Target, DELTA-thalatoxin-Avl1a-like from Colossoma macropomum: MPSDDDFTMHQRAMAAAAASTVLSSATLFGTSIEQISQSINTNRNVAIQFTNRSDGYILANPRTYTSSGECHCPPQPTIKNNSQEVCSFSKTTNALRGSVGILMYQILNNETEHVSQQANKLVILFSVPFDRNFHKNKFYLGIFEPNTNCNKALYKQIKKNKTTDPITRGKGTGSVITYSREGALVKGTMSAFGRSIIKIELWDE

Starting nanobody, numbered sequentially along its chain: EVQLVESGGGLVQAGGSLRLSCVASGIDISDDFLAWYRQPPGNERDWVATIEGDKTKYADSVKGRFTVSRDNAKNTLYLQMNSLEPEDTATYYCWDDDDDIWGQGTLVTVSS

In silico complex, binder last:
């Protein structure tokens, strides 16, 4: 099985190339999202590809919460304008449960690249469930207020449709969902398989 | 302390009925995704039935014979098992997917 250290070796080799464009060798690994997804040694996992097509925004300071499973390839600290990055989550090896959790990024204006405590937060809930015979893959998108914490309470509020901020609910069917707030537009899709792929695009609205 | 506790298992003759209960304490299971699983002796744990809100679904092997239900006021999940067959012999577990909690199980033995 490939080790997590393979990611670091590719990151070093790709640093110069990845700095140039959003879509050239679009991941730090130099491999496609599909190849990254296939390399995860579980039958319940999700690989998430972010493409930042905005001129005005940077995604930064990620937080994660996993209701089931674990973070496999961690999210990059920053996703700059016109760039593309990948992260992944997986069921725990030898566990029955699937991969369910939240990924959260601050949405920063380019002029305030450093962390701002007033930055809204992109929230993605993903679910590749334990028993896909009954439950379909799901993902939910929202842009929440700056004081939002990425924890179990948020997860339960989102699941039970009791959040203060609106969230858009999607199914893992490939259909596009969108969410916009205060000039940022987010689009997302999720595939239907146990080895699932989520693709997220950030745009200026 | 957060836990799920199953009860109602026992020895029953083929064709009989049993009602299993799963009581939650330390958490509120209202509107959670809840399921019954079973582990036959020497076999892997198999899905039996699930409930989320008012939606229910059943494994083909138990459809028409088993009914899952929930009483939110009592914080309890139920499994009514009718027309039991020897193949239903297993340890039955309840599970709350939203909280990732299993009960300790209750043994059902169906004699021929």
């Amino acid at each position: 099985m490939p080790s997590d250290d393979d990611f670091t070796m590719h990151q070093r080799a790709m640093a110069a190339a990845a700095a140039s464009t959003v879509l050239s060798s679009a991941t730090l690994f130099g491999t496609s999202i599909e190849q990254i997804s296939q390399s995860i040694n579980t039958n319940r996992n999700v690989a998430i590809q972010f493409t930042n097509r905005s001129d005005g925004y940077i995604l930064a300071n990620p937080r994660t919460y996993t209701s089931s499973g674990e973070c496999h390839c961690p999210p990059q600290p920053t996703i700059k304008n016109n760039s593309q990055e990948v992260c992944s989550f997986s069921k725990t090896t030898n566990a029955l449960r699937g991969s369910v959790g939240i990924l959260m990024y601050q949405i920063l204006n380019n002029e305030t690249e450093h962390v701002s405590q007033q930055a809204n937060k992109l929230v993605i809930l993903f679910s590749v469930p334990f028993d896909r015979n009954f439950h379909k893959n799901k993902f939910y998108l929202g842009i929440f207020e700056p004081n939002t914490n990425c924890n179990k309470a948020l997860y339960k509020q989102i699941k039970k449709n009791k959040t203060t901020d609106p969230i858009t609910r999607g199914k893992g069917t490939g259909s596009v969902i969108t969410y916009s707030r205060e000039g940022a537009l987010v689009k997302g899709t999720m595939s239907a398989f146990g080895r699932s792929i989520i693709k997220i695009e950030l745009w200026d609205e | 302390e957060v836990q799920l506790v199953e009860s109602g298992g026992g020895l029953v003759q083929a064709g009989g009925s049993l009602r299993l209960s799963c009581v939650a304490s330390g958490i509120d299971i209202s509107d959670d995704f809840l399921a019954w699983y079973r582990q036959p002796p020497g076999n892997e744990r198999d899905w039996v039935a699930t409930i989320e809100g008012d939606k229910t679904k059943y494994a083909d092997s138990v459809k028409g014979r088993f009914t899952v239900s929930r009483d939110n006021a009592k914080n309890t999940l139920y499994l009514q098992m009718n027309s039991l067959e020897p193949e239903d012999t297993a340890t039955y577990y309840c599970w709350d997917d939203d909280d990732d909690i299993w009960g300790q199980g209750t043994l059902v033995t169906v004699s021929s």

All structures and outcomes here are computed predictions, and none has been measured in a laboratory.

## Variant 1: F33E+D100Q

F33E+D100Q is predicted to bind much more tightly than the starting design and becomes the baseline. The model cannot place the starting nanobody reliably, but it now finds a defined complex. In CDR3, Gln100 rests against the target's strand residues Ser67, Ser68 and Val100 and forms a backbone hydrogen bond with its Arg97. Glu33 in CDR1 only grazes the target's His135. A neutral amide may suit the uncharged strand patch, and an acid the lysine-rich surroundings, but their contributions cannot be separated.

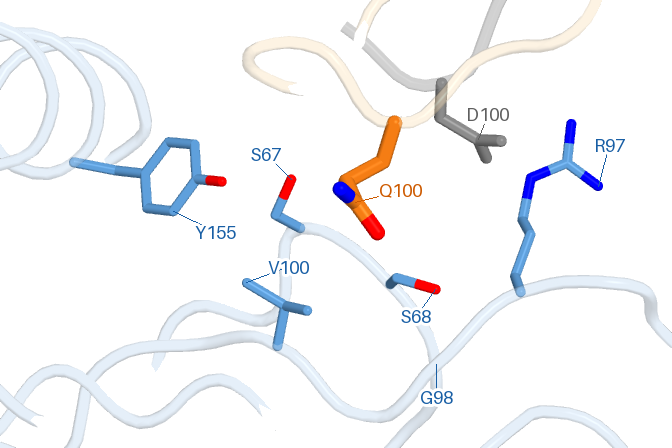
D100Q near target Ser67, Ser68, Arg97 and Val100, with the old side chain gray, the new one orange and target residues blue. In every panel, a dashed line is a polar contact in that particular model; the text goes by what most predictions agree on, which may be fewer bonds.

## Variant 2: W95M+D98T

W95M+D98T, both in CDR3, is predicted to destabilize the complex severely. In the baseline, Trp95 lies against the target's Arg97 and Phe130, and Asp98 makes a backbone hydrogen bond with its Tyr155. The variant has no dependable binding geometry. Methionine may be a poor substitute for an aromatic ring beside arginine, although a negative charge is lost as well.

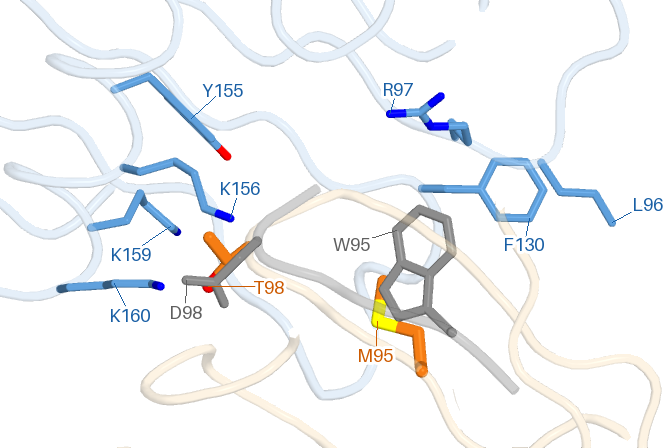
W95M and D98T near target Arg97, Phe130 and Tyr155.

## Variant 3: I27V+E33D+D97P

I27V+E33D+D97P is expected to reduce affinity sharply. The baseline's CDR1 residues Ile27 and Glu33 only brush the target's Lys152 and His135, respectively, whereas Asp97 in CDR3 forms a salt bridge with its Lys159. Proline removes that charge and restricts the loop backbone, which could explain why no reliable complex emerges.

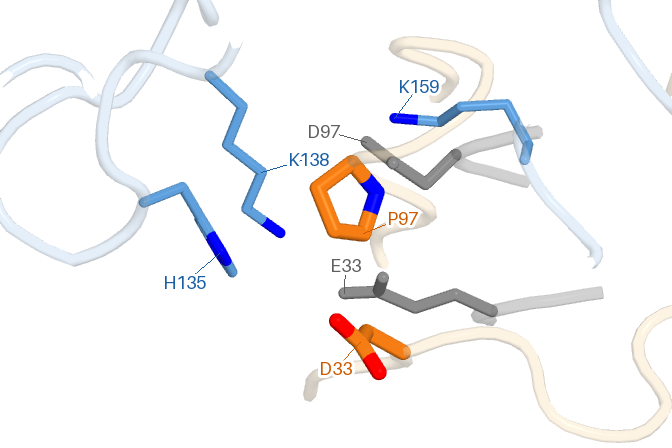
E33D and D97P near target His135, Lys138 and Lys159.

## Variant 4: D99G+I101L

The CDR3 pair D99G+I101L is predicted to weaken binding greatly, leaving the nanobody's placement uncertain. Baseline Asp99 pairs with Lys152 and Lys156, one turn apart on a target helix, while Ile101 has only marginal contact with the target's Arg97. Glycine cannot form salt bridges and loosens the loop, so it is the likelier cause.

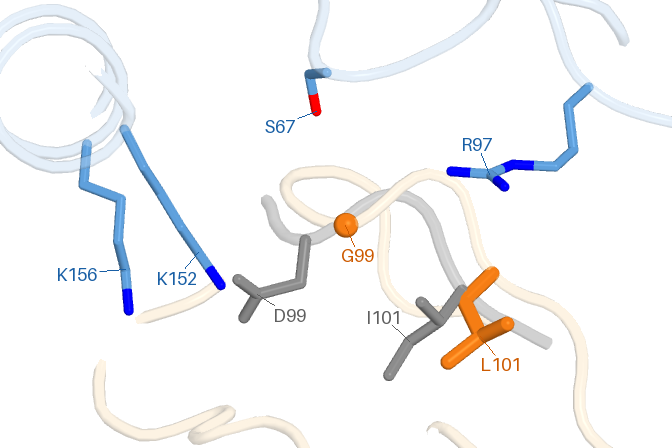
D99G and I101L near target Arg97, Lys152 and Lys156.

## Variant 5: E33Q+D97Y+D98R

With E33Q+D97Y+D98R, binding is predicted to diminish drastically, and the model settles on no arrangement. Three acids disappear, including the Asp97 that pairs with the target's Lys159. Arg98 also puts a positive charge where the baseline meets the target's Tyr155, among the helix lysines. Lost attraction and added repulsion are both plausible.

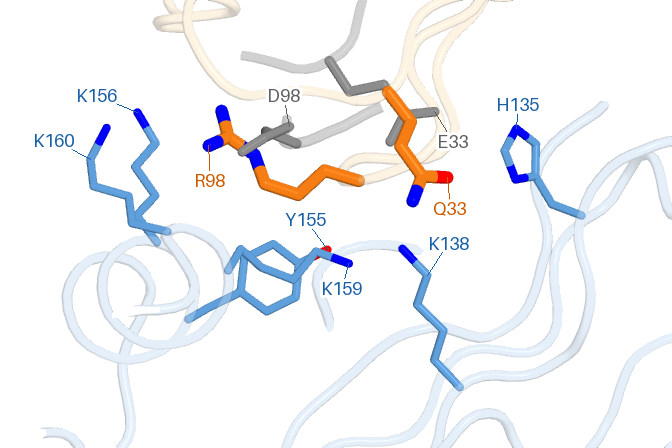
E33Q and D98R near target His135, Lys138, Tyr155 and Lys159.

## Variant 6: D31E+D32W

D31E+D32W, in CDR1, is predicted to bind much more weakly. Asp31 lies against the target's Lys160 and pairs with its Lys162, but Glu31 merely skims Lys160. Trp32 trades salt bridges to the target's Lys156 and Lys160 for packing against Lys159 and Lys160. The binder's Asp97 and Asp99 lose their salt bridges too. Glu33 gains one with the target's Lys138, which apparently cannot offset so many lost charge pairs.

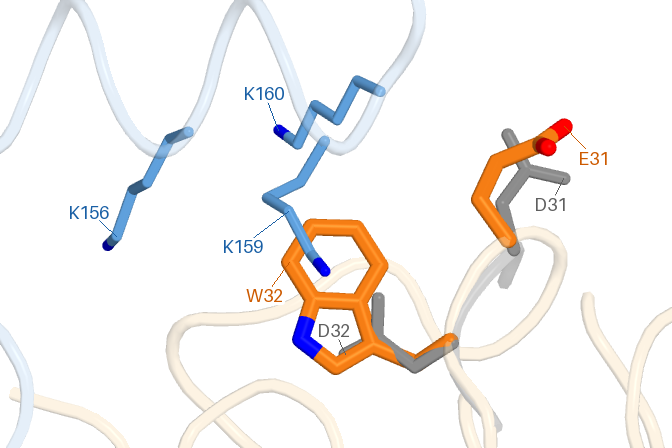
D31E and D32W near target Lys156, Lys159 and Lys160, with the old binder laid onto the new pose.

## Variant 7: D99F+Q100H

D99F+Q100H is expected to reduce affinity substantially, and no trustworthy complex results. Phenylalanine cannot reproduce the salt bridges from Asp99 to the target's Lys152 and Lys156. Histidine, more rigid than glutamine, may also fit less well against the target's Ser67, Ser68 and Val100.

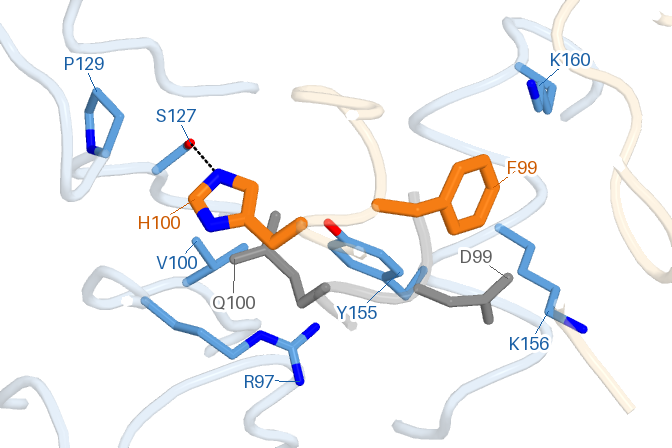
D99F and Q100H near target Arg97, Val100 and Lys156.

## Variant 8: D32Q+D97I+Q100I

D32Q+D97I+Q100I is predicted to destabilize the complex markedly, to the point that its geometry is unresolved. Neutralizing Asp32 and Asp97 removes partners for the target's Lys156, Lys159 and Lys160. Ile100 meanwhile brings a branched, nonpolar side chain to a site bordered by the target's serines. Any of these changes could contribute.

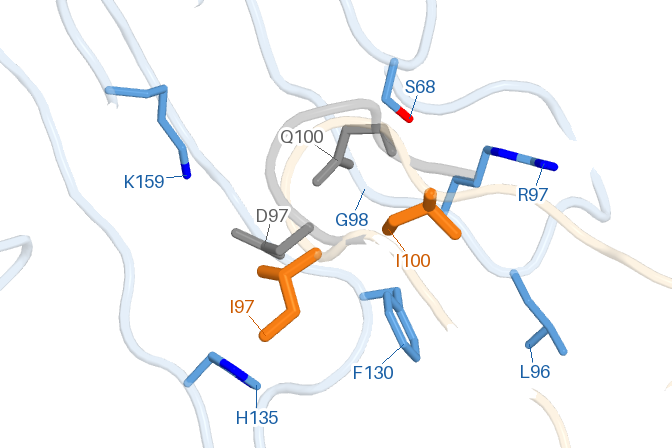
D97I and Q100I near target Ser68, Arg97 and Lys159, with the variant laid onto the earlier design's pose.

## Variant 9: D31W+D98E

D31W+D98E is predicted to weaken binding. Trp31 only grazes the target's Lys160 and gives up the salt bridge to Lys162. The longer Glu98 keeps the backbone hydrogen bond to the target's Tyr155 and pairs with its Lys138 and Arg169. However, the nanobody shifts, separating its Asp32 from the target's Lys156, its Asp97 from Lys159 and its Arg45 from Leu96. The new salt bridges seem to come at the expense of existing contacts.

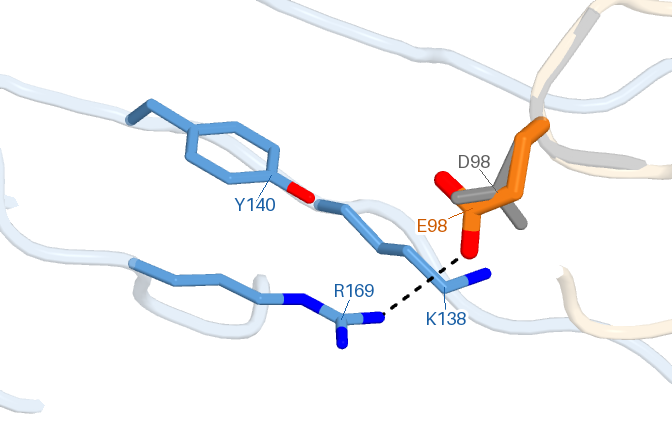
D98E near target Lys138, Tyr140 and Arg169, with the old binder laid onto the new pose.

## Variant 10: D31T+D32P+D97N

For D31T+D32P+D97N, affinity is expected to fall steeply. Thr31 still lies against the target's Lys160 but lacks the salt bridge to Lys162, and Pro32 makes no lasting contact. Asn97 hydrogen-bonds to the target's His135 instead of pairing with Lys159. The binder moves, and Asp99 loses both its lysine partners. Although Glu33 picks up the target's Lys138, the loss of charge pairing along the helix probably dominates.

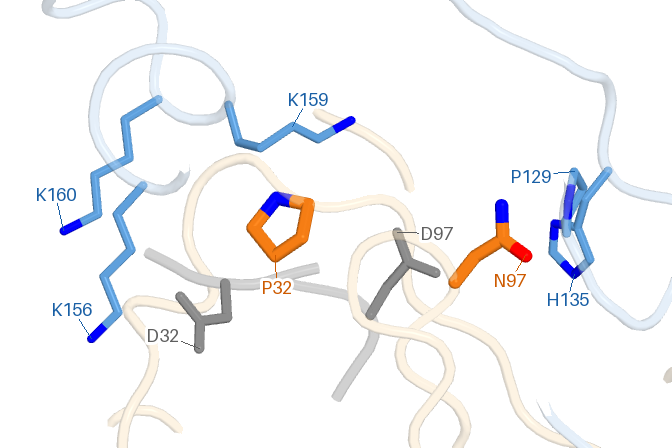
D32P and D97N near target His135, Lys156, Lys159 and Lys160.

## Variant 11: D32N+D98S

D32N+D98S is predicted to bind more weakly. Asn32 offers a hydrogen bond to the target's Lys160 in place of salt bridges to Lys156 and Lys160. Ser98 preserves the backbone hydrogen bond to the target's Tyr155. Glu33 again gains the target's Lys138, but Asp31 and Asp97 lose their lysine partners. Since asparagine is close to aspartate in shape, the result suggests that charge matters at position 32.

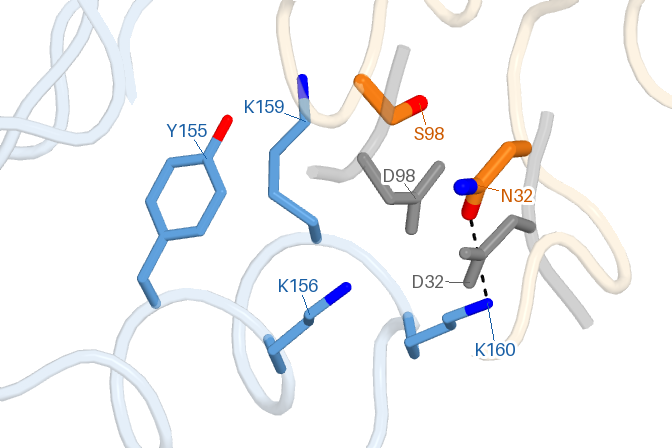
D32N and D98S near target Tyr155, Lys156, Lys159 and Lys160.

## Variant 12: T50P+D98T

T50P+D98T is predicted to strengthen binding, and both mutations enter the baseline. In CDR2, Thr50 has no persistent contact, whereas Pro50 sits against the target's loop residue Phe134, a natural partner for its nonpolar ring. Thr98 keeps the backbone hydrogen bond to the target's Tyr155 and adds packing against Lys159. The binder's Asp28 and Asp99 gain contacts with the target's Lys156, while Asp97 loses its salt bridge to Lys159.

That bridge is therefore dispensable here. D98T also occurs in variant 2, which points to W95M as the problem there, unless Thr98 depends on Pro50.

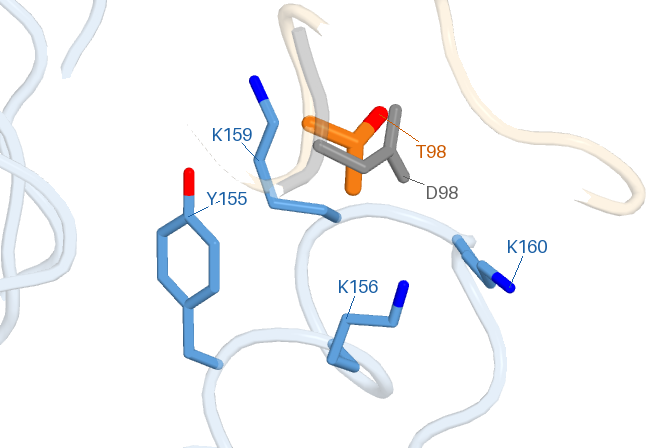
D98T near target Tyr155, Lys156, Lys159 and Lys160.

## Variant 13: W95D+D97E+D99E

W95D+D97E+D99E is expected to enhance affinity and becomes the baseline. Asp95 exchanges tryptophan's packing on the target's Arg97 and Phe130 for a salt bridge with Arg97. Glu97 pairs with the same arginine while staying against the target's His135. Glu99 reaches both Lys152 and Lys156 on the target helix, where the preceding baseline's Asp99 reaches only Lys156. Elsewhere, the binder's Asp46 and Trp47 engage the target's Asn133 and Gln100 hydrogen-bonds to its Ser68, though Asp28 loses its bond to Lys156.

Glutamate's extra length plausibly helps, but no single mutation can take the credit. Position 95 evidently does not require a ring: the target's arginine may accept either an aromatic face or a carboxylate, and methionine supplies neither.

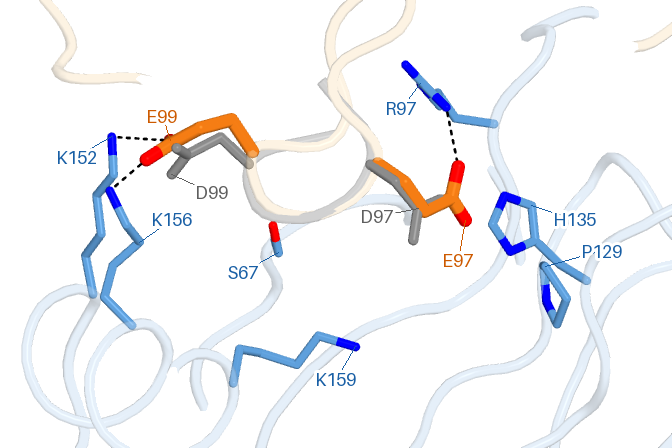
D97E and D99E near target Arg97, His135, Lys152 and Lys156.

## Variant 14: P50G+Q100D+I101D

P50G+Q100D+I101D is predicted to diminish binding greatly, and the nanobody can no longer be placed with confidence. Glycine removes the ring that meets the target's Phe134. Asp100 returns a charge to the neutral patch formed by the target's Ser67, Ser68 and Val100. Asp101 adds another where isoleucine makes a backbone hydrogen bond with the target's Arg97. Extra acidity alone does not appear sufficient, even against so basic a surface.

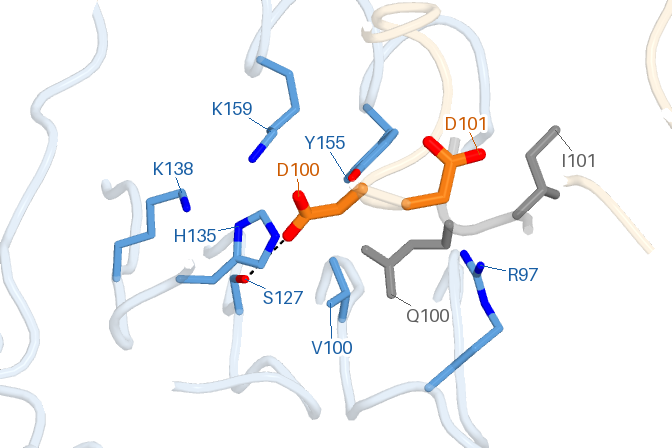
Q100D and I101D near target Arg97, Val100 and Ser127.

## Variant 15: D32F+E97Q

D32F+E97Q is predicted to bind far more weakly, with no well-defined complex. The baseline's Asp32 pairs with the target's Lys160, and Glu97 with its Arg97. Phenylalanine removes the first charge, and glutamine removes the second despite a similar shape, so lost salt bridges are a likely explanation.

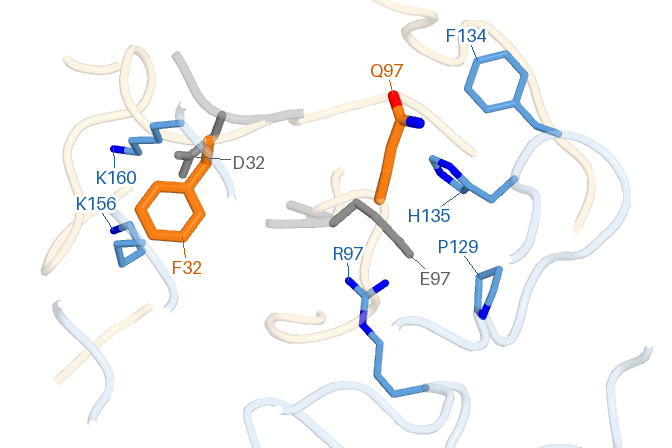
D32F and E97Q near target Arg97, His135 and Lys160, with the variant laid onto the earlier design's pose.

## Variant 16: D31Y+E99P

D31Y+E99P is predicted to destabilize the complex severely, leaving the binding mode undetermined. Tyr31 cannot replace the salt bridge from Asp31 to the target's Lys162. Pro99 removes the acid that spans the target's Lys152 and Lys156, and it may also distort CDR3.

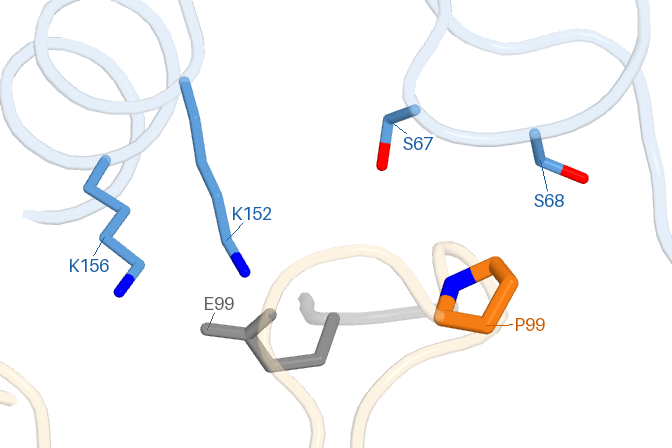
E99P near target Ser67, Ser68, Lys152 and Lys156.

## The resulting design

The best design is variant 13, which carries F33E+T50P+W95D+D97E+D98T+D99E+D100Q. It has a confidently modelled interface and is predicted to bind much more tightly than the starting nanobody.

Its sequence: EVQLVESGGGLVQAGGSLRLSCVASGIDISDDELAWYRQPPGNERDWVAPIEGDKTKYADSVKGRFTVSRDNAKNTLYLQMNSLEPEDTATYYCDDETEQIWGQGTLVTVSS

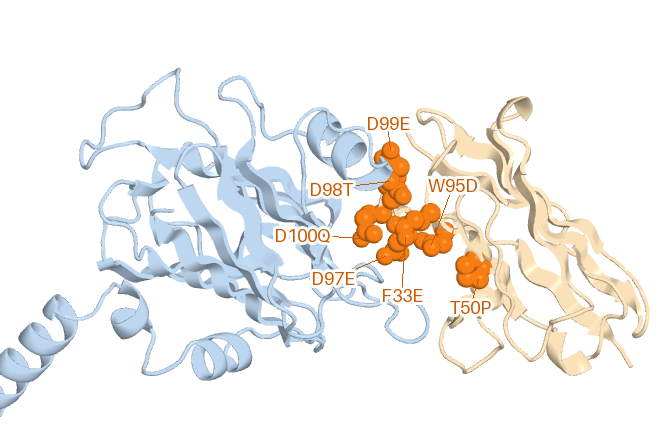
The whole final complex, with the target pale blue, the binder pale orange and side chains that differ from the start as orange spheres.

## What the target asks of a binder

The predictions favor acids placed to meet the target's basic side chains. In CDR1, Asp31 pairs with the target's Lys162, Asp32 with Lys160, and Glu33 with Lys138 and Lys159. In CDR3, Asp95 and Glu97 share the target's Arg97, while Glu99 spans Lys152 and Lys156.

Uncharged residues complete the modelled fit. The binder's small Thr98 sits at the target's Tyr155, and its polar Gln100 covers the Ser67, Ser68 and Val100 patch. Pro50 and the framework's Trp47 supply nonpolar surface for the target's Phe134. The framework also sets Tyr37 against the target's Asp131, and Trp102 against its Leu96 and Arg97.

The predictions disfavor neutral or bulky replacements for the acids at binder positions 31, 32, 97 and 99, as well as proline at 97 or 99, arginine at 98 and added acids at 100 and 101. Because every variant combines mutations, the broad preference for well-placed negative charge is better supported than the choice at any one position.